# Charge, bulk and polarity at a lysine- and arginine-rich binding surface

## The surface and the starting design

A protein surface crowded with lysine and arginine seems to ask for an acidic partner, but this one also exposes tyrosine, tryptophan, phenylalanine and leucine. A binder must therefore settle, position by position, where to place charge, where to place hydrophobic bulk, and where a side chain can do neither. The target is a GIY-YIG nuclease family protein from Paenibacillus elgii, and the binder is a helical miniprotein of 93 residues.

Target sequence: MSSNNKRYVVYAYELQDGYYYVGQTDNMDQRKKEHGTKKGASWTDIHKPISDPIIIYKDIASLYKTLQLETKITLQYMKKYGWRNVRGGKFSNTDDEVLFNKLFEYQKNNVLEFVIERPTNVPEEHRPPSYSGVNKSDEKLDVFNNLDFETGQWAKNSTYGSFNGSTSTLDRLEKFNCLEVAKKWYEKNHTKCRDIIFDEVVQRFEKLKSDKLKRLKDQDVK

Starting binder sequence: DDLKDLMELYVSLMDPNMSEEEAVEIGYMLYLFLSNDDLKEVMRLYKKDNPDAFDFDDDFDDDTDPEIVASMLAMILPDLAFNEDIDDFFRRR

Predicted structure:
């Protein structure tokens, strides 16, 4: 399929009662008809749009970049309007406690430019452990200062560096047998992938493995 | 559990410094290794915790553009690597 013909937009809606929704689509005309109904996002069904959407980015060729921009803009709107008032991107769950838990997990490896607190209207038995003290550590403040908001990339001093640089991760990757995996995969799936020959699959795995090993070893500087 | 083992392998390839092209290529390689049933299962599990994810209808099938699927997988894998627990992901089954 030629994805060269698809053009994506990232947009935002102002909703009833000071709520916001950030979305993406390759067909804005159709998506407008769906929002505010059961066919649209859950958030815009609960809180109806009060105006036409604002187009923030347009003519994007890459779905992957569009999805990253969608989440970036969602986080910017959360900073500006309050995180409980905004949904979009990877933060689309309508329940405040569910969203709080997702933002809490997100901030373990990413810096938020805003503070989150457990919603007080959530029953105690459904709450995760209290955040008292978690976002007050000097280490957490340093992580917040190192967020590359445009890409969502982590700073070199983040928890991710320790996670990805672990001996078990590097050891697992070094033991990855590209040829053996490609053989097992090809045996199961060759009819699905007629346009890709076995040697190409092996070459792609070897390149991915080699590139990743190089980066992990460079990151593991003494 | 072949699916979980495969997903764990690709999660271990995630790197916060990788380029867009590299991320989508990893997603495409995972797509090539997933059966259609396994791909549907991964998307179903992800949507249980991300119900409006990708703004994509439930009409996912064999005619779906592989680049679109690769892009979706390229977004899911970093989440499983950095933002959630892959064991919890598969507990949704």
């Amino acid at each position: 399929m030629s994805s060269n013909n698809k053009r994506y937009v990232v947009y935002a809606y102002e909703l009833q009662d000071g709520y916001y929704y950030v979305g993406q689509t390759d067909n804005m005309d159709q998506r407008k008809k769906e929002h505010g109904t059961k066919k649209g996002a859950s958030w815009t069904d609960i809180h109806k749009p009060i105006s036409d959407p604002i187009i923030i980015y347009k003519d994007i060729a890459s779905l992957y970049k569009t999805l990253q921009l969608e989440t970036k803009i969602t986080l910017q709107y959360m900073k500006k309007y309050g995180w409980r008032n905004v949904r979009g991107g990877k933060f689309s769950n309508t329940d405040d406690e569910v969203l709080f838990n997702k933002l809490f997990e997100y901030q373990k490896n990413n810096v938020l430019e805003f503070v989150i607190e457990r919603p007080t209207n959530v029953p105690e038995e459904h709450r995760p452990p209290s955040y008292s003290g978690v976002n007050k550590s000097d280490e957490k403040l340093d992580v917040f200062n190192n967020l590359d908001f445009e890409t969502g990339q982590w700073a070199k001093n983040s928890t991710y560096g320790s996670f990805n640089g672990s001996t078990s991760t590097l050891d697992r990757l070094e033991k990855f047998n590209c040829l053996e995996v490609a053989k097992k995969w090809y045996e199961k799936n060759h009819t699905k992938c007629r346009d890709i020959i076995f040697d190409e699959v092996v070459q792609r795995f070897e390149k991915l493995k080699s590139d990743k090993l190089k980066r992990l070893k460079d990151q593991d500087v003494k | 559990d072949d699916l979980k083992d495969l997903m764990e392998l690709y999660v271990s390839l995630m790197d916060p410094n990788m380029s867009e092209e590299e991320a989508v290529e990893i997603g495409y390689m995972l797509y090539l290794f997933l059966s259609n049933d396994d791909l549907k299962e991964v998307m179903r599990l992800y949507k249980k915790d991300n119900p409006d994810a990708f703004d994509f209808d439930d009409d996912f099938d064999d005619d779906t553009d592989p680049e679109i699927v690769a892009s979706m997988l390229a977004m899911i894998l970093p989440d499983l690597a950095f933002n959630e627990d892959i064991d919890d992901f598969f507990r949704r089954r």

Structures and outcomes alike are computed, not measured: whether an edit strengthens, weakens or preserves binding is a computational judgement. Each mutant below is built on the best design so far and compared with it.

In the starting model, the binder's helices 1 and 2 lie along the target's 176–215 region, where its Phe33 packs among Ala182, Trp185 and Val201. Helix 4 and the loop before it face the target's Lys6, Leu63 and Tyr64.

## Around the target's Ser42, Lys90 and Arg194

After p.Asp52Tyr, the binder likely binds much more loosely. Asp52 sits in a loop of the binder, where it packs against the target's Ala41 and its side chain hydrogen bonds to the backbone of Ser42. With tyrosine there, the model finds no trustworthy placement, so the new contacts cannot be read. A plausible reason is that the larger ring does not fit where the small, charged aspartate did. The starting design remains the best design so far.

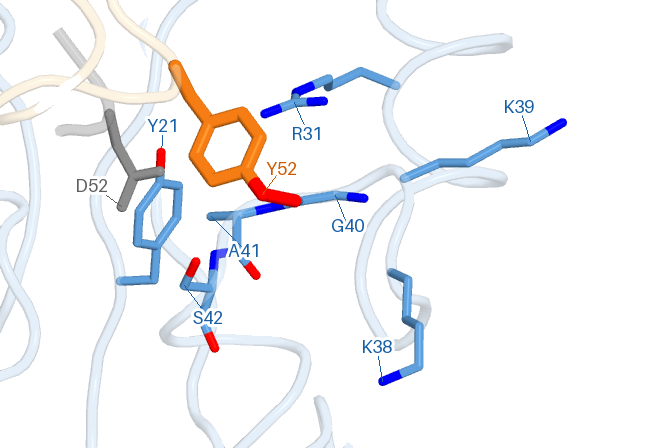
Close-up of p.Asp52Tyr, with the old side chain in gray, the new one in orange and target residues including Arg31, Ala41 and Ser42 in blue. These views use one predicted model apiece and draw its polar contacts as dashes; only those that persist from model to model count as bonds in the text.

Upon p.Asp79Tyr, the complex with the target is predicted to form far less readily. Asp79, on the binder's helix 4, makes a salt bridge with the target's Lys90. Tyrosine carries no negative charge to pair with that lysine, which may account for part of the loss. Here too the model gives no reliable pose, so nothing can be said of what Tyr79 touches. The edit is dropped.

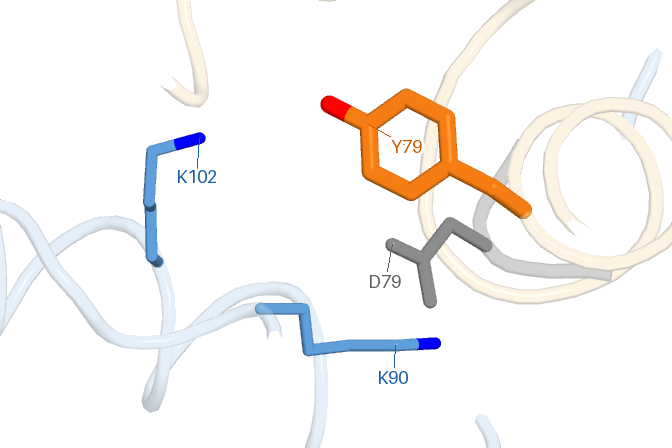
Close-up of p.Asp79Tyr, old side chain gray and new one orange, with the target's Lys90 and Lys102 in blue.

The p.Tyr31Asp variant binds the target far worse, probably. Tyr31 is near the end of the binder's helix 2 and has no steady contact with the target in this model. The target's Lys192 and Arg194 are close by, so charge alone would seem to welcome an aspartate. The prediction says otherwise, without a dependable pose to show why, and the contacts leave the result unexplained. Tyr31 stays.

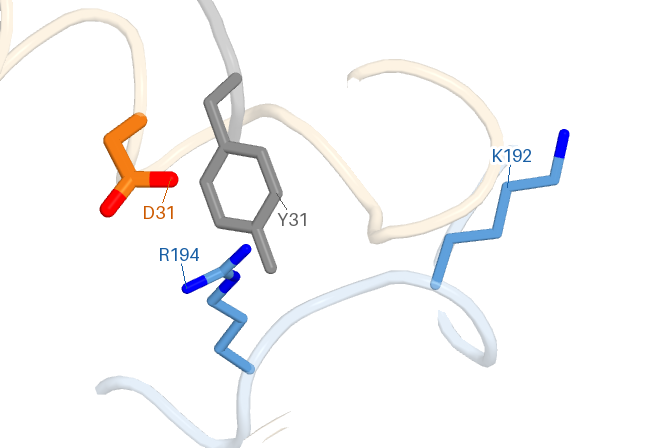
Close-up of p.Tyr31Asp, old side chain gray and new one orange, with the target's Lys192 and Arg194 in blue.

## Around the target's Lys6 and Lys212

p.Ile68Glu appears beneficial to binding, by prediction. At the start of the binder's helix 4, Ile68 packs against the target's Lys6 and Leu63. Glu68 keeps both contacts and adds a salt bridge with Lys6 and a hydrogen bond to Tyr8, although it also comes close to the like-charged Asp26. The likely reason is that a carboxylate can pair with Lys6 and isoleucine cannot. The edit is carried forward, making this the best design so far.

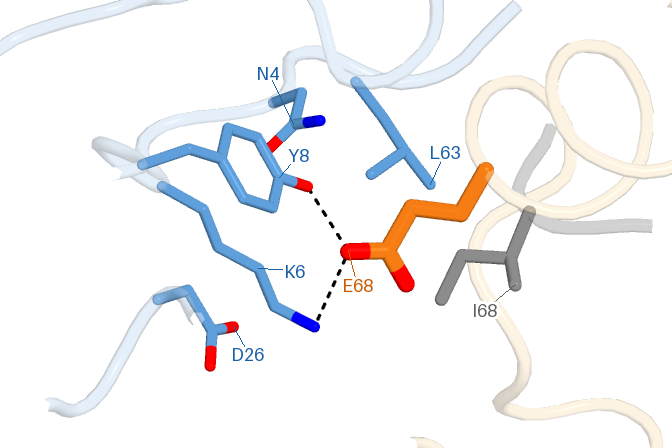
Close-up of p.Ile68Glu, old side chain gray and new one orange, with the target's Asn4, Lys6, Tyr8, Asp26 and Leu63 in blue.

Let's talk about p.Ser12Phe. It is predicted to hurt binding to the target. Ser12 lies on the binder's helix 1, and its backbone hydrogen bonds to the target's Arg172. Phe12 packs against the target's Phe144, Trp154 and Leu173, while its backbone bonds to Lys212 instead. The whole pose shifts, however, and the backbone hydrogen bonds from the binder's Phe54 to Gln24 and from its Phe82 to Asn109 disappear. Phenylalanine's bulk probably forces this movement, at a cost its new hydrophobic contacts do not repay. Ser12 is kept.

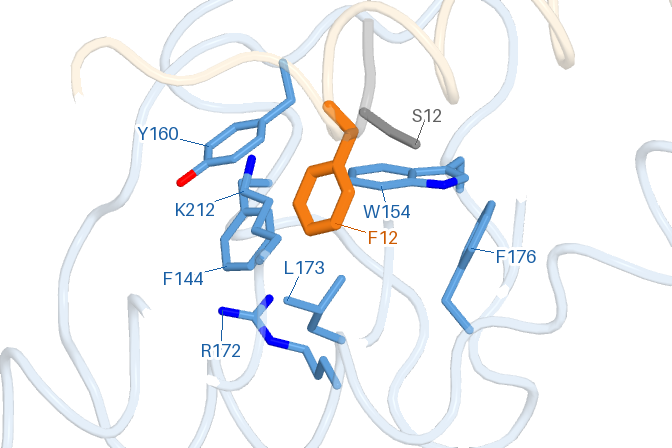
Close-up of p.Ser12Phe, old side chain gray and new one orange, with target residues including Phe144, Trp154, Arg172 and Leu173 in blue.

## Along the target's 176–182 stretch and Tyr64

After p.Asp2Glu and p.Leu9Glu together, the binder is predicted to bind more tightly. Both positions are on the binder's helix 1. Glu2 repeats what Asp2 did, packing on the target's Trp185 and Lys188 and pairing with Lys188. Position 9 changes more: Leu9 packs on Cys178 and Val181, whereas Glu9 packs on Phe176, Leu179 and Val181, and its side chain hydrogen bonds to the backbone of Glu180, Val181 and Ala182. Leucine's side chain cannot make such bonds, which may help explain the gain, though the two edits are not separated. Both are carried forward.

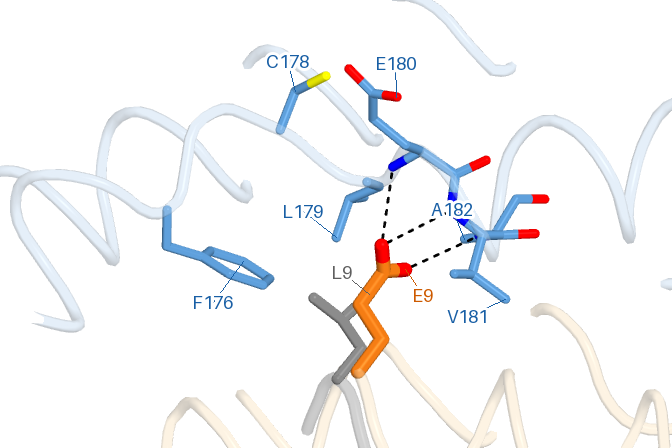
Close-up of p.Leu9Glu, old side chain gray and new one orange, with the target's Phe176 and Cys178 to Ala182 in blue.

Upon p.Glu20Asp, the complex with the target is predicted to form less readily. Glu20, on the binder's helix 2, hydrogen bonds to the target's Ser62 and packs on Tyr64. Asp20 still packs on Tyr64 but loses the bond to Ser62. The charge is unchanged, so the shorter side chain is the probable cause: it may simply not reach. Glu20 is retained.

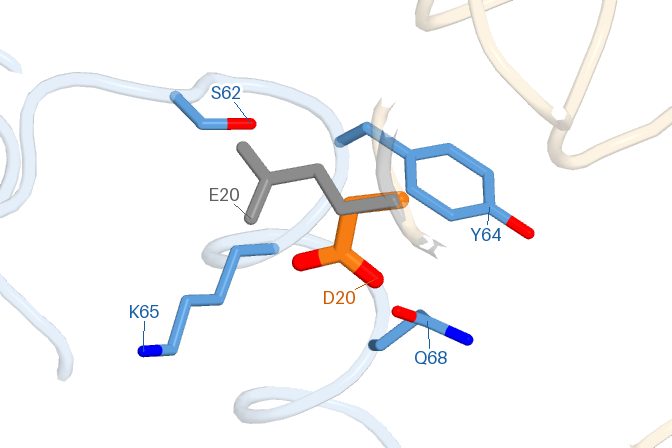
Close-up of p.Glu20Asp, old side chain gray and new one orange, with the target's Ser62, Tyr64, Lys65 and Gln68 in blue.

The p.Pro78Glu variant binds the target better, probably. Pro78, on the binder's helix 4, has no steady contact with the target. Glu78 hydrogen bonds to, and packs on, both Tyr64 and Tyr160 of the target. Some packing by the neighboring Met72 and Met75 is lost in exchange. The inferred advantage is polarity: glutamate can hydrogen bond with these tyrosines through its side chain, and proline cannot. The edit joins the best design so far.

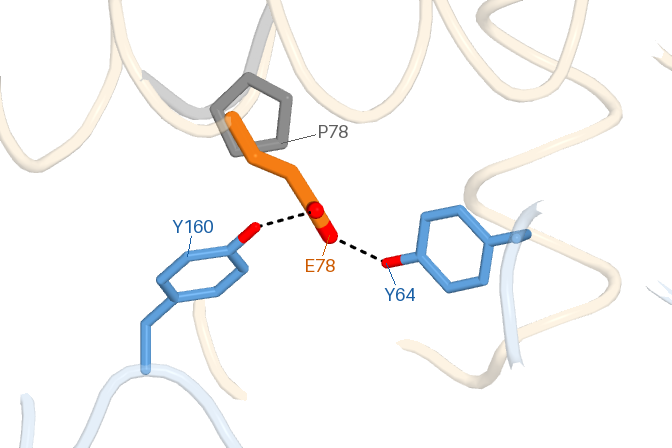
Close-up of p.Pro78Glu, old side chain gray and new one orange, with the target's Tyr64 and Tyr160 in blue.

## The Trp185 pocket and its surroundings

p.Phe33Tyr with p.Leu34Ile appears strongly detrimental to binding, by prediction. Phe33, at the end of the binder's helix 2, is surrounded by the target's Ala182, Trp185, Tyr186, Cys193, Ile196, Phe198 and Val201. Tyr33 packs only on Val181. In the adjoining loop, the backbone hydrogen bond of residue 34 moves from the target's Arg194 to Lys188. The pose shifts, and the binder's Glu2 loses Trp185 and Lys188. Tyrosine's added hydroxyl may be unwelcome in so hydrophobic a pocket, but the two edits cannot be told apart. Neither is kept.

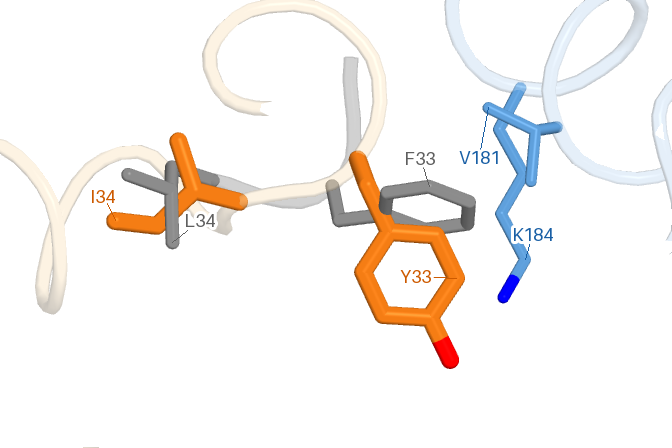
Close-up of p.Phe33Tyr and p.Leu34Ile, with the old binder laid onto the new pose, old side chains gray, new ones orange, and the target's Val181 and Lys184 blue.

Let's talk about p.Tyr10Phe, p.Asp65Gln and p.Met75Val. Together they are predicted to help binding to the target. On the binder's helix 1, Tyr10 only grazes the target's Leu179 and Ala182, while Phe10 packs more steadily on Leu179. In the loop before helix 4, Asp65 hydrogen bonds to the target's Asn4, and Gln65 packs on it instead. On helix 4, Val75 keeps Met75's contacts with Tyr64 and Leu67. Losing a hydroxyl beside Leu179 may help, but no variant isolates any of the three edits. All are carried forward.

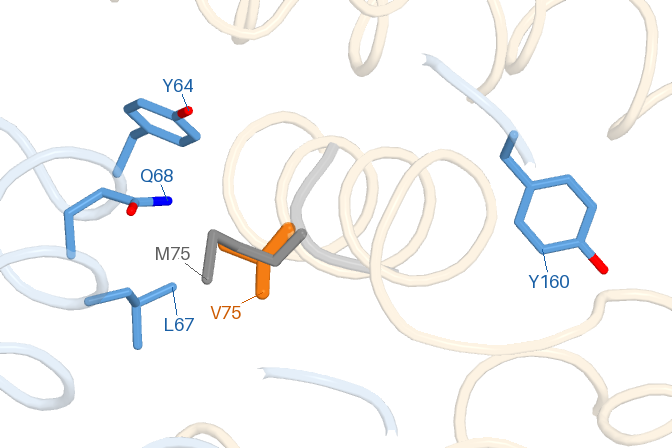
Close-up of p.Met75Val, old side chain gray and new one orange, with the target's Tyr64, Leu67, Gln68 and Tyr160 in blue.

After p.Met14Ile, the binder likely binds about as before. Residue 14 sits in the loop after the binder's helix 1 and meets the target through its backbone, which hydrogen bonds to Lys212 with either side chain. Since neither side chain touches the target, a neutral result is unsurprising. A hydrogen bond from the binder's Tyr31 to Arg194 does vanish, with no visible penalty. Met14 stays.

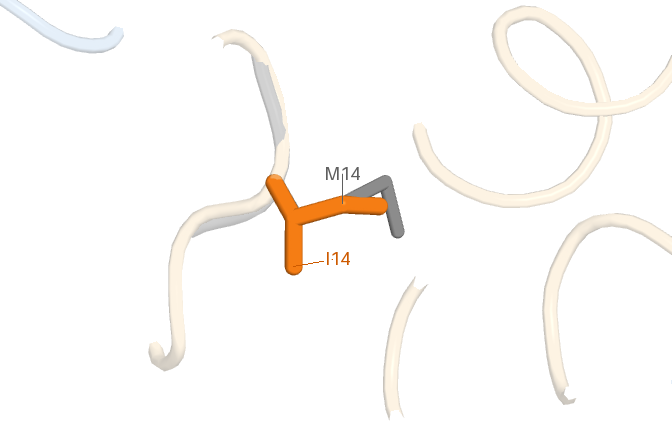
Close-up of p.Met14Ile, old side chain gray and new one orange, with no target residue close enough to be drawn.

Upon p.Ser35Thr, the complex with the target is predicted to form about as readily. Ser35, in the loop after the binder's helix 2, packs on the target's Lys192. Thr35 reaches Asn189 as well, presumably through its extra methyl group. Elsewhere, the binder's Glu25 gives up its packing on Leu208, so the contacts show no clear net gain. Ser35 remains in the best design so far.

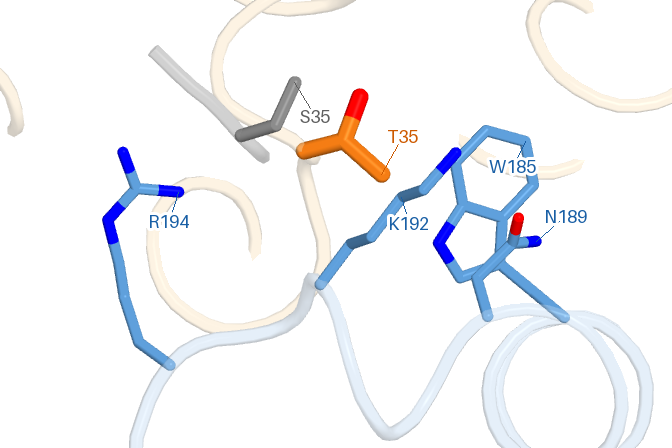
Close-up of p.Ser35Thr, old side chain gray and new one orange, with the target's Trp185, Asn189, Lys192 and Arg194 in blue.

## Across the loops and the outer helices

The variant combining p.Asp52Leu, p.Glu67Thr and p.Ala74Leu binds the target far worse, probably. Leu52 packs on the target's Ser92, giving up both Ala41 and the hydrogen bond to the backbone of Ser42. On the binder's helix 4, Thr67 still packs on Met1 and Leu74 still packs on Tyr64. Glu9, far from the edits, loses its hydrogen bonds to the backbone of residues 180–182. Leucine cannot replace the polar contact of Asp52, a likely contributor, though the edits remain entangled. All three are dropped.

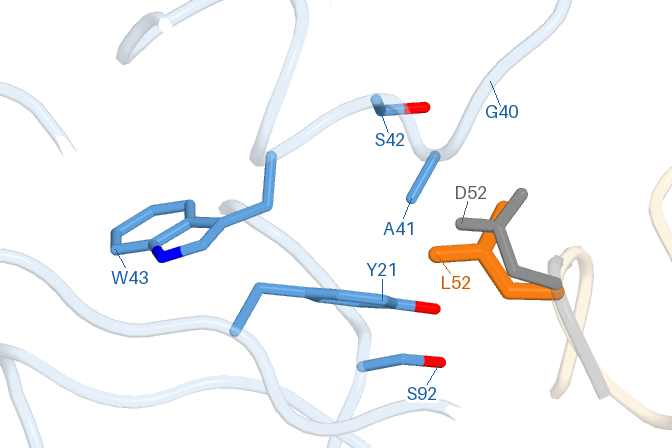
Close-up of p.Asp52Leu, old side chain gray and new one orange, with target residues including Ala41, Ser42 and Ser92 in blue.

p.Glu9Leu with p.Glu68Ile appears detrimental to binding, by prediction. The pair restores the starting residues at two positions. Leu9 packs only on the target's Cys178, without the backbone hydrogen bonds of Glu9. Ile68 packs only on Lys6, without the salt bridge or the bond to Tyr8. The loss of two polar, charged side chains is the probable reason, although their shares cannot be divided. Both glutamates are kept.

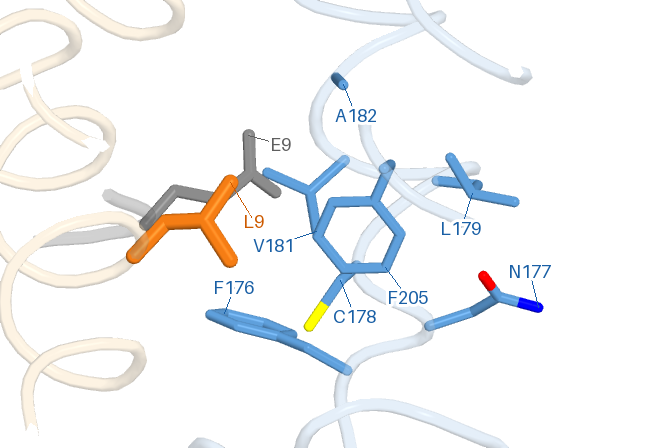
Close-up of p.Glu9Leu, old side chain gray and new one orange, with target residues including Phe176, Cys178, Val181 and Phe205 in blue.

Let's talk about p.Phe54Tyr. It is not predicted to change binding to the target appreciably. Phe54, in a loop of the binder, packs on the target's Leu67. Tyr54 keeps that contact, adds packing on Gly89 and Lys90, and gains backbone hydrogen bonds to Gln24 and Gly89. Meanwhile the binder's Tyr31, Ser35 and Asp55 each lose a contact elsewhere. These losses may offset the local gains. Phe54 stays.

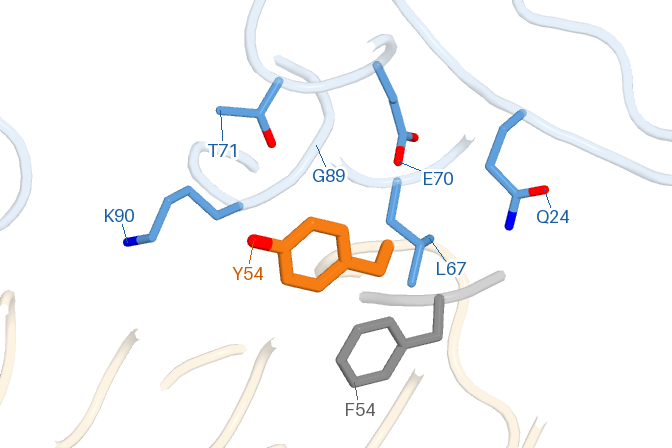
Close-up of p.Phe54Tyr, old side chain gray and new one orange, with target residues including Gln24, Leu67, Gly89 and Lys90 in blue.

After p.Asp15Glu, p.Pro66Val and p.Glu68Tyr together, the binder likely binds much more loosely. Glu15, in the loop after the binder's helix 1, keeps Asp15's salt bridge with the target's Arg215 and adds one with Lys212. Residue 66 has no steady contact either way. Tyr68 still packs on Lys6 and Leu63 but loses the salt bridge with Lys6 and the hydrogen bond to Tyr8. The missing charge at position 68 is a reasonable suspect, not a proven one. None of these edits is carried forward.

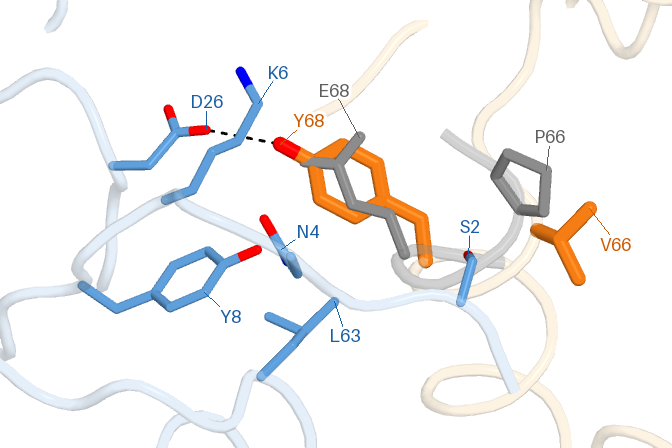
Close-up of p.Glu68Tyr and p.Pro66Val, old side chains gray and new ones orange, with the target's Ser2, Asn4, Lys6, Tyr8, Asp26 and Leu63 in blue.

## The final interface

The overall best is the design carrying p.Asp2Glu, p.Leu9Glu, p.Tyr10Phe, p.Asp65Gln, p.Ile68Glu, p.Met75Val and p.Pro78Glu. It is predicted to bind far better than the starting design, with a confidently modelled interface.

Final binder sequence: DELKDLMEEFVSLMDPNMSEEEAVEIGYMLYLFLSNDDLKEVMRLYKKDNPDAFDFDDDFDDDTQPEEVASMLAVILEDLAFNEDIDDFFRRR

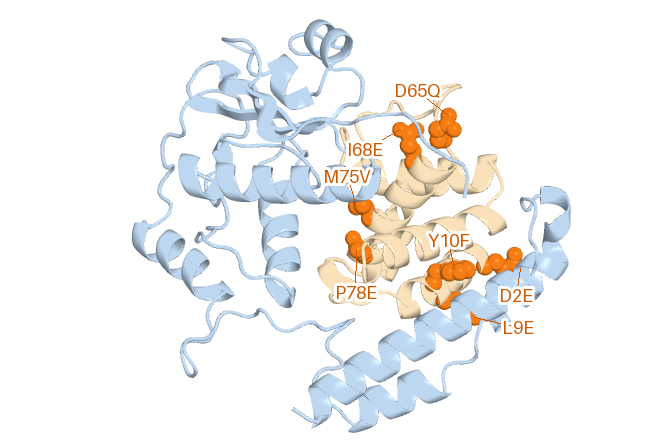
The whole final complex, with the target in pale blue, the binder in pale orange and the side chains that differ from the starting design as orange spheres.

## What this target wants from a binder

The predictions favor acidic side chains placed precisely, not spread indiscriminately. Position 68 offers the clearest case: glutamate, facing the target's Lys6 and Tyr8, is preferred to isoleucine in a direct comparison, and tyrosine does poorly there, albeit alongside other edits. Aspartate is favored at 79, opposite Lys90, and at 52, beside Ser42, where tyrosine fares badly alone and leucine fares badly in company. Yet Tyr31 is strongly preferred to aspartate despite its basic neighbors, so nearby positive charge is not by itself a reason to add an acid.

Length and polarity matter too. Glutamate is favored over aspartate at position 20, although the final model no longer shows its bond to Ser62. Glutamate also suits position 78, near Tyr64, and probably position 9, where its side chain can reach the backbone of residues 180–182; the evidence at 9 comes only from combined edits.

The pocket around Trp185 and Phe198 appears to want the purely hydrophobic ring of Phe33, with the caveat that tyrosine was tried only together with a change at 34. Position 12 is best kept small, since phenylalanine there comes with a shifted pose and a weaker prediction. Positions 14, 35 and 54 tolerate the conservative edits tried and offer little predicted gain. What the predictions advise against, then, is bulk where the fit is close, and the loss of a polar or charged group that already has a partner on the target.